# Minibinder design against oxidoreductase YdbC

The target is oxidoreductase YdbC.

Target sequence: MSTFALGGDLRVNRIGFGTMRLAAPPEPGTDPGMGHIWRAPADRDAAVAVLRRAVELGANLIDTADSYALGENEELVAAALRPYREDVVVATKVGVVRPGPLEWVPLGHPAYLRQQAELSLRRLGLDRIDLLQLHRIDPNVPLADQIGALKQLVDEGKVRHIGLSEASVAQLREAAAITPIASVQNLYNLGDRHHEDVVDYAAAQGIAFIPFFPVAMGAHAAPDGPVAAVAAEVGATPAQTALAWLLRRSPTVLPIPGTTSLAHLEENLAAARVTLNDEQFERLSAVAPPVVAA

Starting binder sequence: DKELSPAAEALLARMMAKLAAEADDDEEDDPDDQIFQAMKQVVRALERGEPVSEEVAQFMKEYNVSSEDIKKILKQLLLMF

A model of the two together, with the target as the first chain:
Amino acid sequence: MSTFALGGDLRVNRIGFGTMRLAAPPEPGTDPGMGHIWRAPADRDAAVAVLRRAVELGANLIDTADSYALGENEELVAAALRPYREDVVVATKVGVVRPGPLEWVPLGHPAYLRQQAELSLRRLGLDRIDLLQLHRIDPNVPLADQIGALKQLVDEGKVRHIGLSEASVAQLREAAAITPIASVQNLYNLGDRHHEDVVDYAAAQGIAFIPFFPVAMGAHAAPDGPVAAVAAEVGATPAQTALAWLLRRSPTVLPIPGTTSLAHLEENLAAARVTLNDEQFERLSAVAPPVVAA
Amino acid sequence: DKELSPAAEALLARMMAKLAAEADDDEEDDPDDQIFQAMKQVVRALERGEPVSEEVAQFMKEYNVSSEDIKKILKQLLLMF
């Protein structure tokens, strides 16, 4: 599997694992929206097995967040992976607060960001977080103050690298003027190219681009669509083909597909062996033309 | 703004459940996929200053949601990641 040097010094395989879906489903007979990414999974042993298998298969970048199940997701990572292998890179996030199960609220107050980073260290059982991402820029707090809070954690030896999530090129430039930025995690896939300029900027700067939602819901996986056609040509699934496209789109793109299924986990990591030729890549790229920056 | 109507709250909860769950590979015409695509079309129309299509207008009437409700719902869904 191809590798990337995250922050210049943390070598990761280019397909990681996102932990968001390792959570309890809504309880039967309640509001269908209750409990979404709000509580730890009922079958803890199954979730632990998926996490351990992901690392065994080569996904050494593990992405979580303090907001996932109010920190229980981070505790699950620790339960599964401690004592951490030397080559496992743990990424988490701060800057989104959860007042209730349907609520995700950006909160970038420096004291909050710092407190949550301390709690993440405790839940993960780490002396230093490898990558701490600002989950969302809080529009009510100057960006410099939010980045400054994370920089202070780096200066104190509690965080190794800093990333952003859902950031523009302008915001990345502003943050990079304050402290080195190792990653950006944005919405990006075959069908949503809004952040194409950020993909290209990250490549030029040696910044990891971590696409979330890498396989769009429904439309691009249609049985008679262009993704299915290329998938048949290369002997892969549509999901594997979408991941292969992301990997080919830029050398700094690091997909983190998440799953609760051991079979889907193996399928996702096998996408690293899918090869697209120039014609196939161009056909997939034409599904949603890139957004041209001004 | 923190205030969603009961209809908008129900739609948000439904869409959060869909995004938290893995896709079923056997389902071709998932109605929740259609709902999600309709919401994206509303936001695209608003960004371009264009009227929504008749199909999207019927969706909004059926689910009793405004274009502002849909913007709030999509904003919340994206914050999950």

All structures and binding outcomes described here come from computational prediction, and none has been measured.

## 1. A13F

The first candidate carries A13F in helix 1 and is predicted to bind far worse than the starting design. Binder Ala13 lightly contacts target Pro32, Gly33 and Leu102, whereas the phenylalanine variant cannot be placed reliably. An aromatic ring is probably too bulky for a spot where a methyl group already reaches the target. The starting design remains the parent sequence.

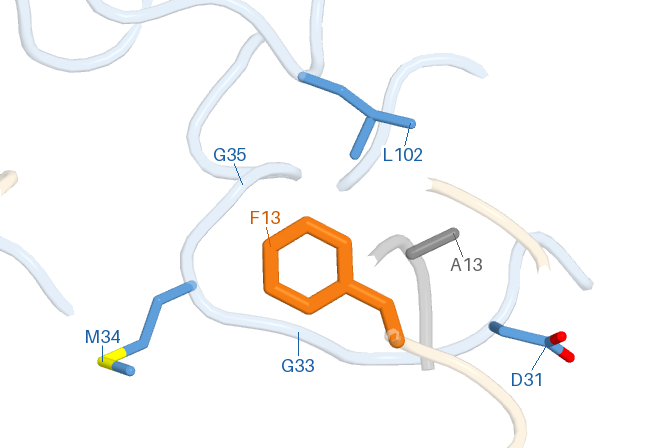
A13F near target Gly33, Met34 and Leu102, with the old side chain in gray, the new one in orange and target residues in blue. Only one of the repeated predictions is pictured each time, with dashes for its possible hydrogen bonds; a bond that most other predictions lack is treated as absent in the text.

## 2. L12Q/D25A/L79M/F81I

L12Q/D25A/L79M/F81I ranks far lower than the parent sequence and is dropped. Binder Leu12 and Asp25 only graze target Leu102 and His264, respectively. The C-terminus is more engaged: Leu79 rests against target Trp104, Pro106 and Arg136, while Phe81 lies against target Met20 and Phe212 and hydrogen-bonds through its backbone to Tyr68 and His135. Reshaping this hydrophobic end may be why no dependable pose emerges, though no mutation is isolated.

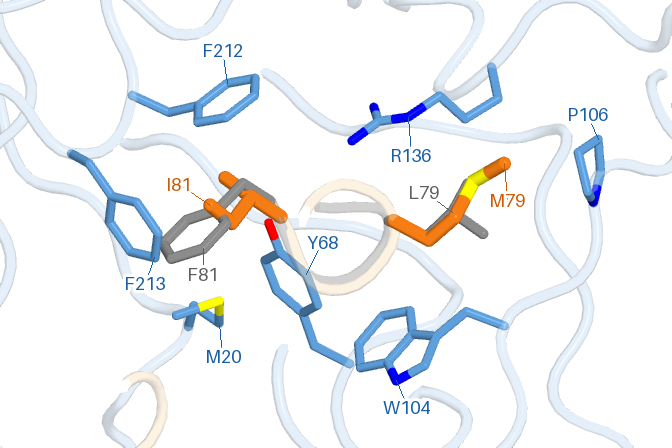
F81I and L79M among target Met20, Tyr68, Trp104, Pro106, Arg136 and Phe212.

## 3. A13Y

A13Y is predicted to be very harmful, and the parent sequence stays. Alanine's light contacts with target Pro32, Gly33 and Leu102 again give way to an uncertain pose. Tyrosine's hydroxyl offers no rescue, which supports the inference that this spot lacks room for a ring.

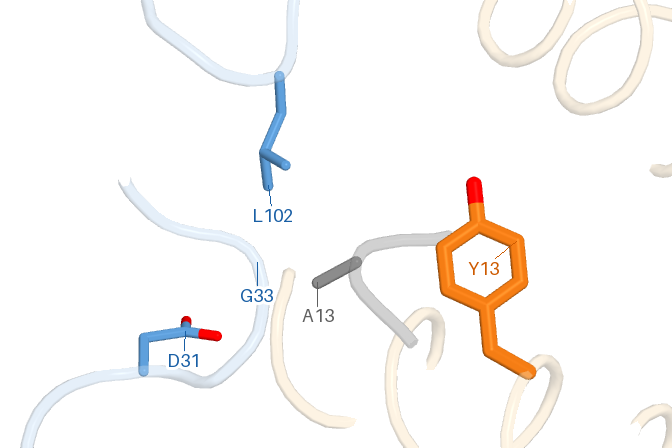
A13Y laid onto the earlier design's pose, beside target Asp31, Gly33 and Leu102.

## 4. E28D/E47Q/L78Y/M80V

E28D/E47Q/L78Y/M80V is predicted to destabilize the complex greatly and is not kept. In the parent sequence, Glu28 meets target Pro223 and Glu47 brushes target His194. Binder Leu78 contacts target Leu187 and makes a backbone hydrogen bond to Arg136, while binder Met80 leans on target Trp104. The candidate has no reliable placement. A larger tyrosine could crowd the site and a shorter valine could fall short of the tryptophan, but these effects cannot be separated.

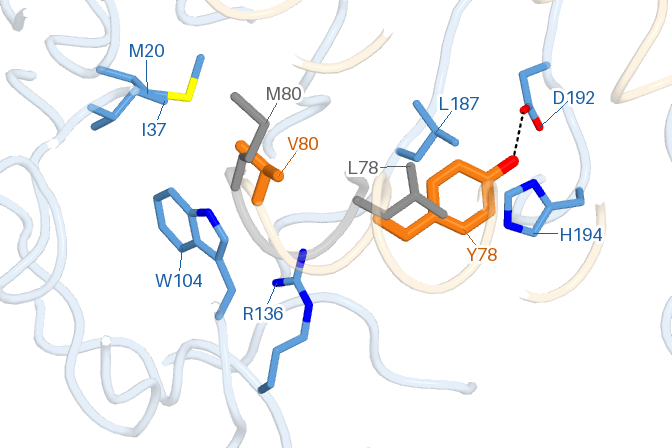
M80V and L78Y with target Met20, Ile37, Trp104, Arg136 and Leu187.

## 5. A13E/D33E/L79M/F81A

With A13E/D33E/L79M/F81A, predicted binding is far worse, so the parent sequence is retained. No trustworthy pose is found. F81A removes the ring that meets target Met20 and Phe212, and A13E puts a charge near nonpolar target Leu102. Binder Asp33 has only a faint contact with target Gly218 to lose. L79M also appears in candidate 2, but both candidates change Phe81 too, so methionine's own effect is unknown.

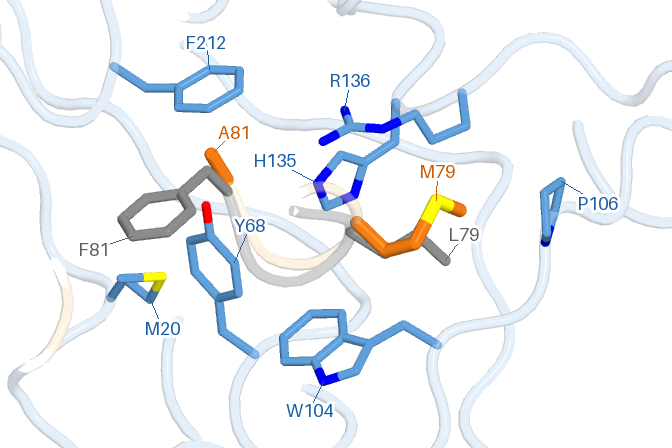
F81A and L79M with target Met20, Trp104, Pro106, His135 and Phe212.

## 6. F36V

F36V, in helix 2, is predicted to diminish binding sharply and is discarded. Binder Phe36 sits against target Phe213, and with valine the binder has no well-defined position. Valine is still hydrophobic, so the loss probably reflects its shorter reach and smaller surface, or its weaker preference for helices.

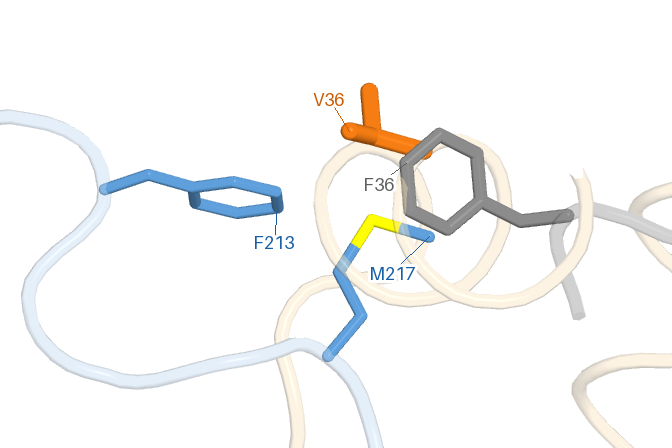
F36V laid onto the earlier design's pose, next to target Phe213 and Met217.

## 7. D25E

The loop mutation D25E ranks higher, and this candidate becomes the parent sequence. Binder Asp25 skims target His264, whereas Glu25 lies near target Glu267, a pairing of like charges that should be unfavorable. Elsewhere, binder Met16 gains a contact with target Gly35. The contacts at position 25 do not explain the improvement.

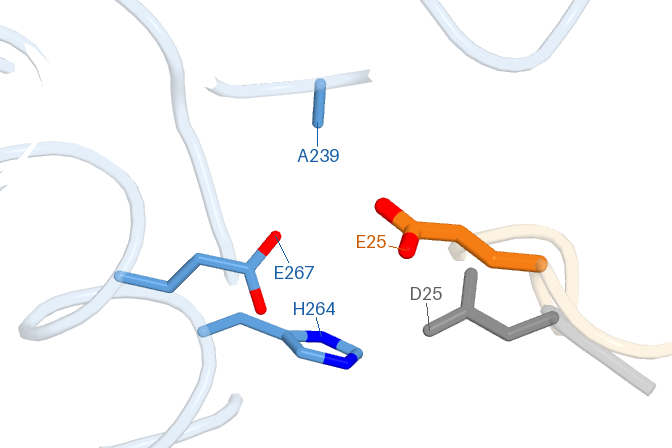
D25E near target Ala239, His264 and Glu267.

## 8. K2L/M16Q/E22D/D33N

K2L/M16Q/E22D/D33N is predicted to boost binding, and all four mutations carry forward. Binder Lys2 has no steady partner, but Leu2 lies against target Leu102 and Glu103, and binder Asp1 adds a backbone hydrogen bond to Glu103. Replacing Met16 with glutamine trades contacts with target Gly35 and His36 for Trp38, keeps Leu102, and adds a hydrogen bond to that residue's backbone. The shorter Asp22 preserves hydrogen bonds to target Thr259 and His264, while Asn33 makes no lasting contact.

The pose also shifts. Binder Ala20 moves from target His36 and Ile37 to Trp38, and binder Glu25 leaves target Glu267 for a salt bridge with Arg21. A better fit around target Leu102 is a plausible cause, but no single mutation can take the credit.

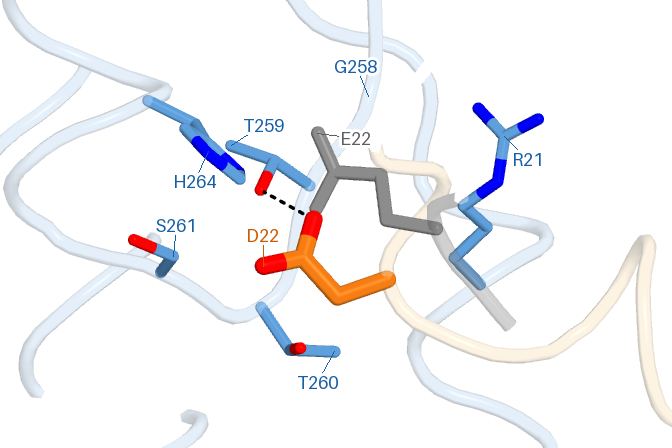
E22D with target Arg21, Thr259, Thr260, Ser261 and His264.

## 9. L19V/A23L/E25Q/E28D

Together, L19V/A23L/E25Q/E28D are predicted to be harmless but no help, and are not adopted. Binder Val19 keeps the backbone hydrogen bond to target Arg21 but loses leucine's contact with Phe213. Binder Gln25 gives up the salt bridge with target Arg21, instead contacting His264 and hydrogen-bonding to Asn268. Binder position 23 stays marginal, and Asp28 settles more firmly against target Ala221 and Pro223. Gains and losses may cancel.

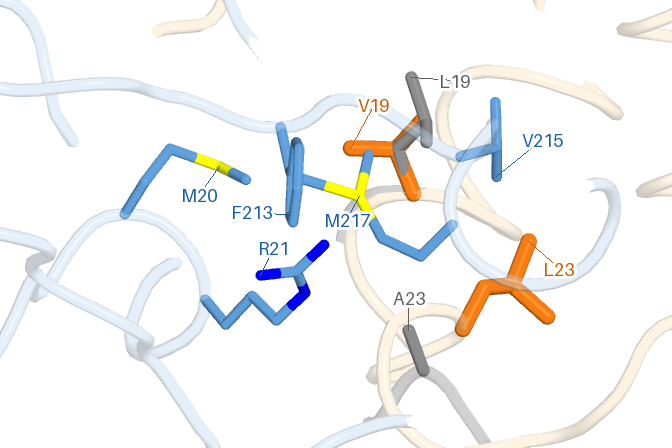
L19V and A23L near target Arg21, Phe213, Val215 and Met217.

## 10. E25K/E28V/L79W/M80V

E25K/E28V/L79W/M80V ranks far below the parent sequence and is rejected. With no reliable pose, only the old contacts offer clues. Lysine puts a positive charge where binder Glu25 pairs with target Arg21. Tryptophan may overfill the space Leu79 occupies among target Trp104, Pro106 and Arg136, and valine may lack Met80's reach toward target Met20, Trp38 and Trp104.

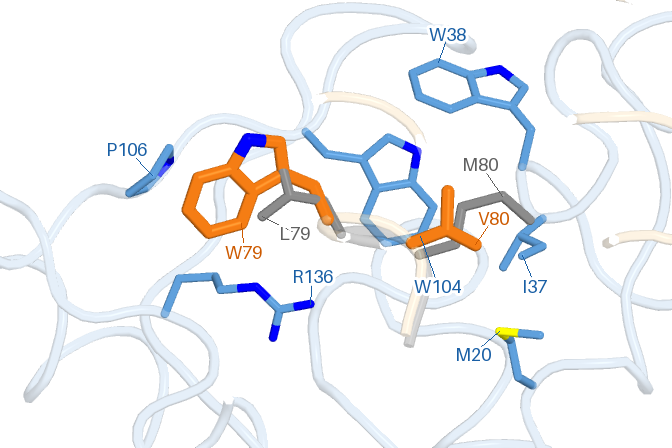
L79W and M80V among target Met20, Trp38, Trp104, Pro106 and Arg136.

## 11. A17E/E28D/R48E/Q76E

The candidate with A17E/E28D/R48E/Q76E is predicted to bind much worse, leaving the parent sequence in place. Locally, little changes: binder positions 17 and 28 remain peripheral, 48 has no steady partner, and Glu76 keeps the hydrogen bond to the backbone of target Trp104. Elsewhere, binder Gln16 and Ala20 lose target Trp38, Ala20 picks up target His36, and the salt bridge to target Arg21 disappears. The added negative charge may contribute, but the contacts do not clearly explain so large a drop.

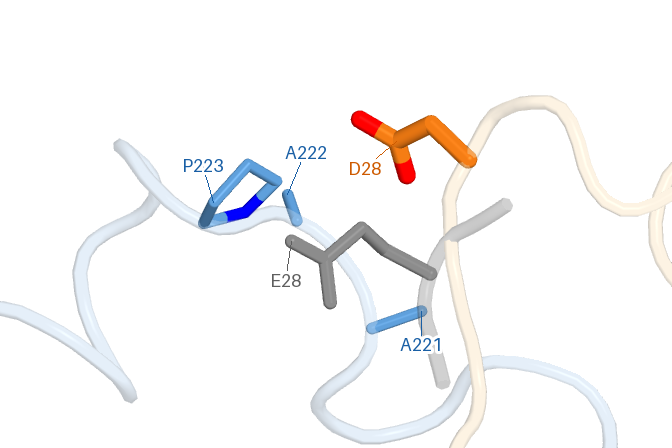
E28D beside target Ala221, Ala222 and Pro223.

## 12. L2E/E28L/D32A/L79V

L2E/E28L/D32A/L79V is predicted to be strongly destabilizing to the complex and is set aside. The binder's placement becomes uncertain. In the parent sequence, Glu28 and Asp32 make little or no contact, so suspicion falls on the other mutations. L2E would put an acid beside target Glu103, and L79V shortens the side chain that meets target Trp104, Pro106 and Arg136.

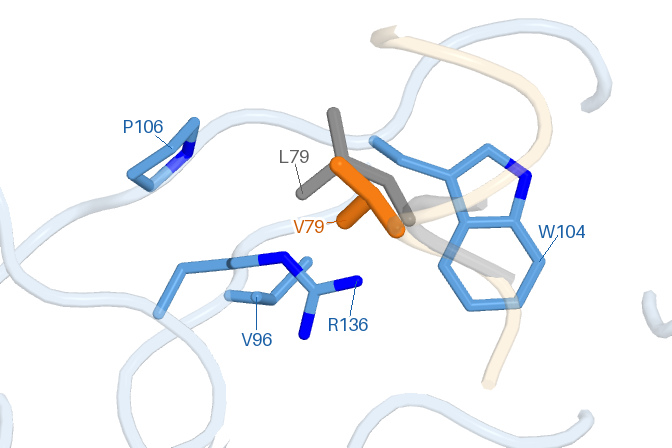
L79V with target Val96, Trp104, Pro106 and Arg136.

## 13. L19V

On its own, L19V ranks about level with the parent sequence, which is retained. The backbone hydrogen bond to target Arg21 persists, while the side chain exchanges target Phe213 for Pro214. Binder Leu79 also gains a backbone hydrogen bond to target His135. Position 19 seems to accept either aliphatic residue, perhaps because its polar contact comes from the main chain.

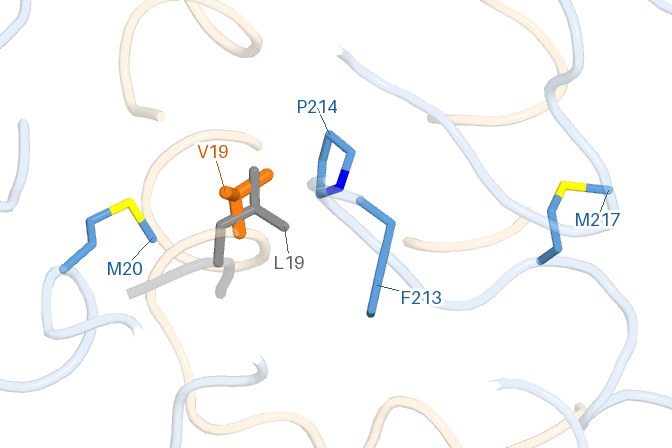
L19V near target Met20, Phe213, Pro214 and Met217.

## 14. E3G/N33D/E55A

E3G/N33D/E55A is predicted to be helpful and gives the new parent sequence. Binder position 3 still has no steady contact, and the restored Asp33 only grazes target Gly218. In helix 3, however, Ala55 meets target Val292 and Ala294, where Glu55 has no stable partner. Binder Ala38 and Val56 also gain target Val292, and binder Gln37 reaches target Pro290.

Removing a charged side chain plausibly lets the target's nonpolar C-terminal tail settle against helices 2 and 3, although E55A is not tested alone. The gain comes despite losing the contacts with target Trp38 and the salt bridge to Arg21, suggesting that both are dispensable.

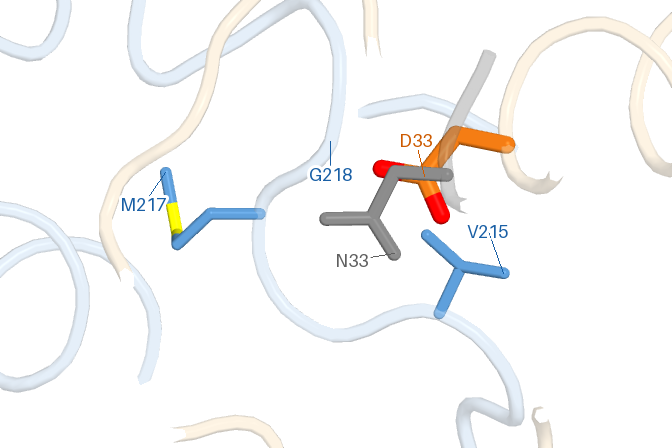
N33D near target Val215, Met217 and Gly218.

## 15. A13I/L19V/Q37E/F81H

With A13I/L19V/Q37E/F81H, the candidate is predicted to bind better and replaces the parent sequence. Binder Ile13 contacts target Met34 and Leu102 in place of Gly33, so in this background a branched aliphatic group appears to fit where aromatic rings fared badly. Binder Val19 adds target Pro214. Along the target's tail, binder Glu37 keeps Pro290 and adds Val292, and binder Gln34 hydrogen-bonds to the backbone of target Ala293.

Binder His81 retains phenylalanine's contacts with target Met20 and Phe212 and adds Pro214, consistent with a flat ring suiting this site. Its backbone still bonds to target Tyr68 and switches from Lys93 to His135. The benefit belongs to the mutations as a group.

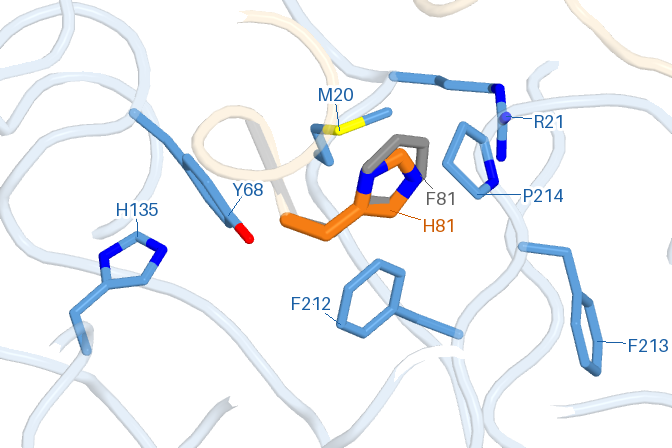
F81H among target Met20, Tyr68, His135, Phe212 and Pro214.

## 16. D1N/L2F/D22L

D1N/L2F/D22L is predicted to diminish binding greatly and is not carried forward. Binder Asp22 hydrogen-bonds to target Thr259 and Thr260 and to the backbone of Thr260 and Ser261. Leucine's side chain cannot accept such bonds, and it lies against target Arg21, Val215 and Ala216 instead. Binder Ala21 and Asp24 lose their hydrogen bonds to target Arg21 and His264, respectively, and binder Ile13 loses target Met34. At the binder's N-terminus, Phe2 still contacts target Glu103, but Asn1 loses its bond to it. Losing the aspartate's network is the likeliest cause, though D22L is not isolated.

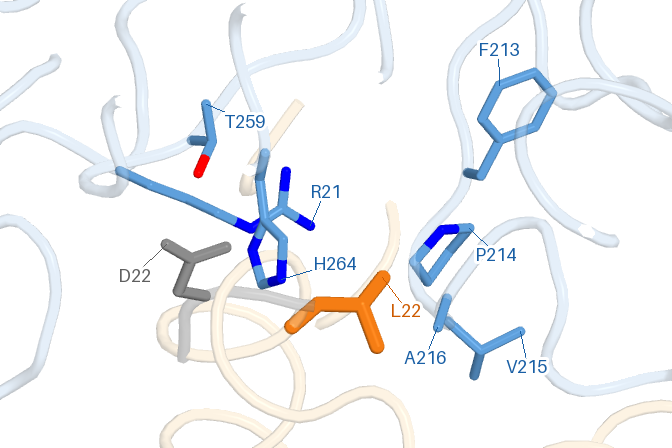
D22L with target Arg21, Val215, Ala216, Thr259 and His264.

## The resulting design

Candidate 15 is the best overall. It ranks far higher than the starting design, and its interface is predicted with confidence.

Final binder sequence: DLGLSPAAEALLIRMQAKVAADADEDEEDDPDDQIFEAMKQVVRALERGEPVSEAVAQFMKEYNVSSEDIKKILKQLLLMH

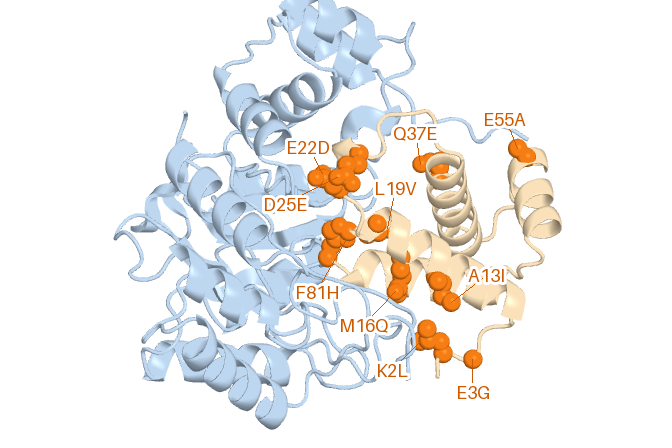
The whole final complex, with the target in pale blue, the binder in pale orange and side chains that differ from the start as orange spheres.

## What YdbC wants from a binder

The predictions favor a largely hydrophobic binder C-terminus: Leu78 against target Phe212, Leu79 and Met80 against target Trp104, and histidine or phenylalanine at 81 against target Met20 and Phe212. This segment's backbone bonds to target Tyr68, His135 and Arg136. Every candidate that alters positions 78 to 80 or removes the ring at 81 ranks far lower, though always alongside other mutations.

They also favor an acidic residue at binder position 22 for the target's Thr259 to Ser261 loop, and phenylalanine at 36, which ends up beside target Pro214 and Val215. Around target Leu102 and Glu103, the preferred binder offers aliphatic Leu2 and Ile13 and hydrogen-bonding Gln16. For the target's tail, it offers a nonpolar patch of Ala38, Ala55 and Val56. Binder Lys40 and Arg44 pair with target Asp192 but are untested, and binder position 19 accepts leucine or valine.

The predictions argue most clearly against phenylalanine or tyrosine at binder position 13 and valine at 36. More tentatively, they disfavor a hydrophobic residue at 22 and adding acids at 17, 48 and 76 together.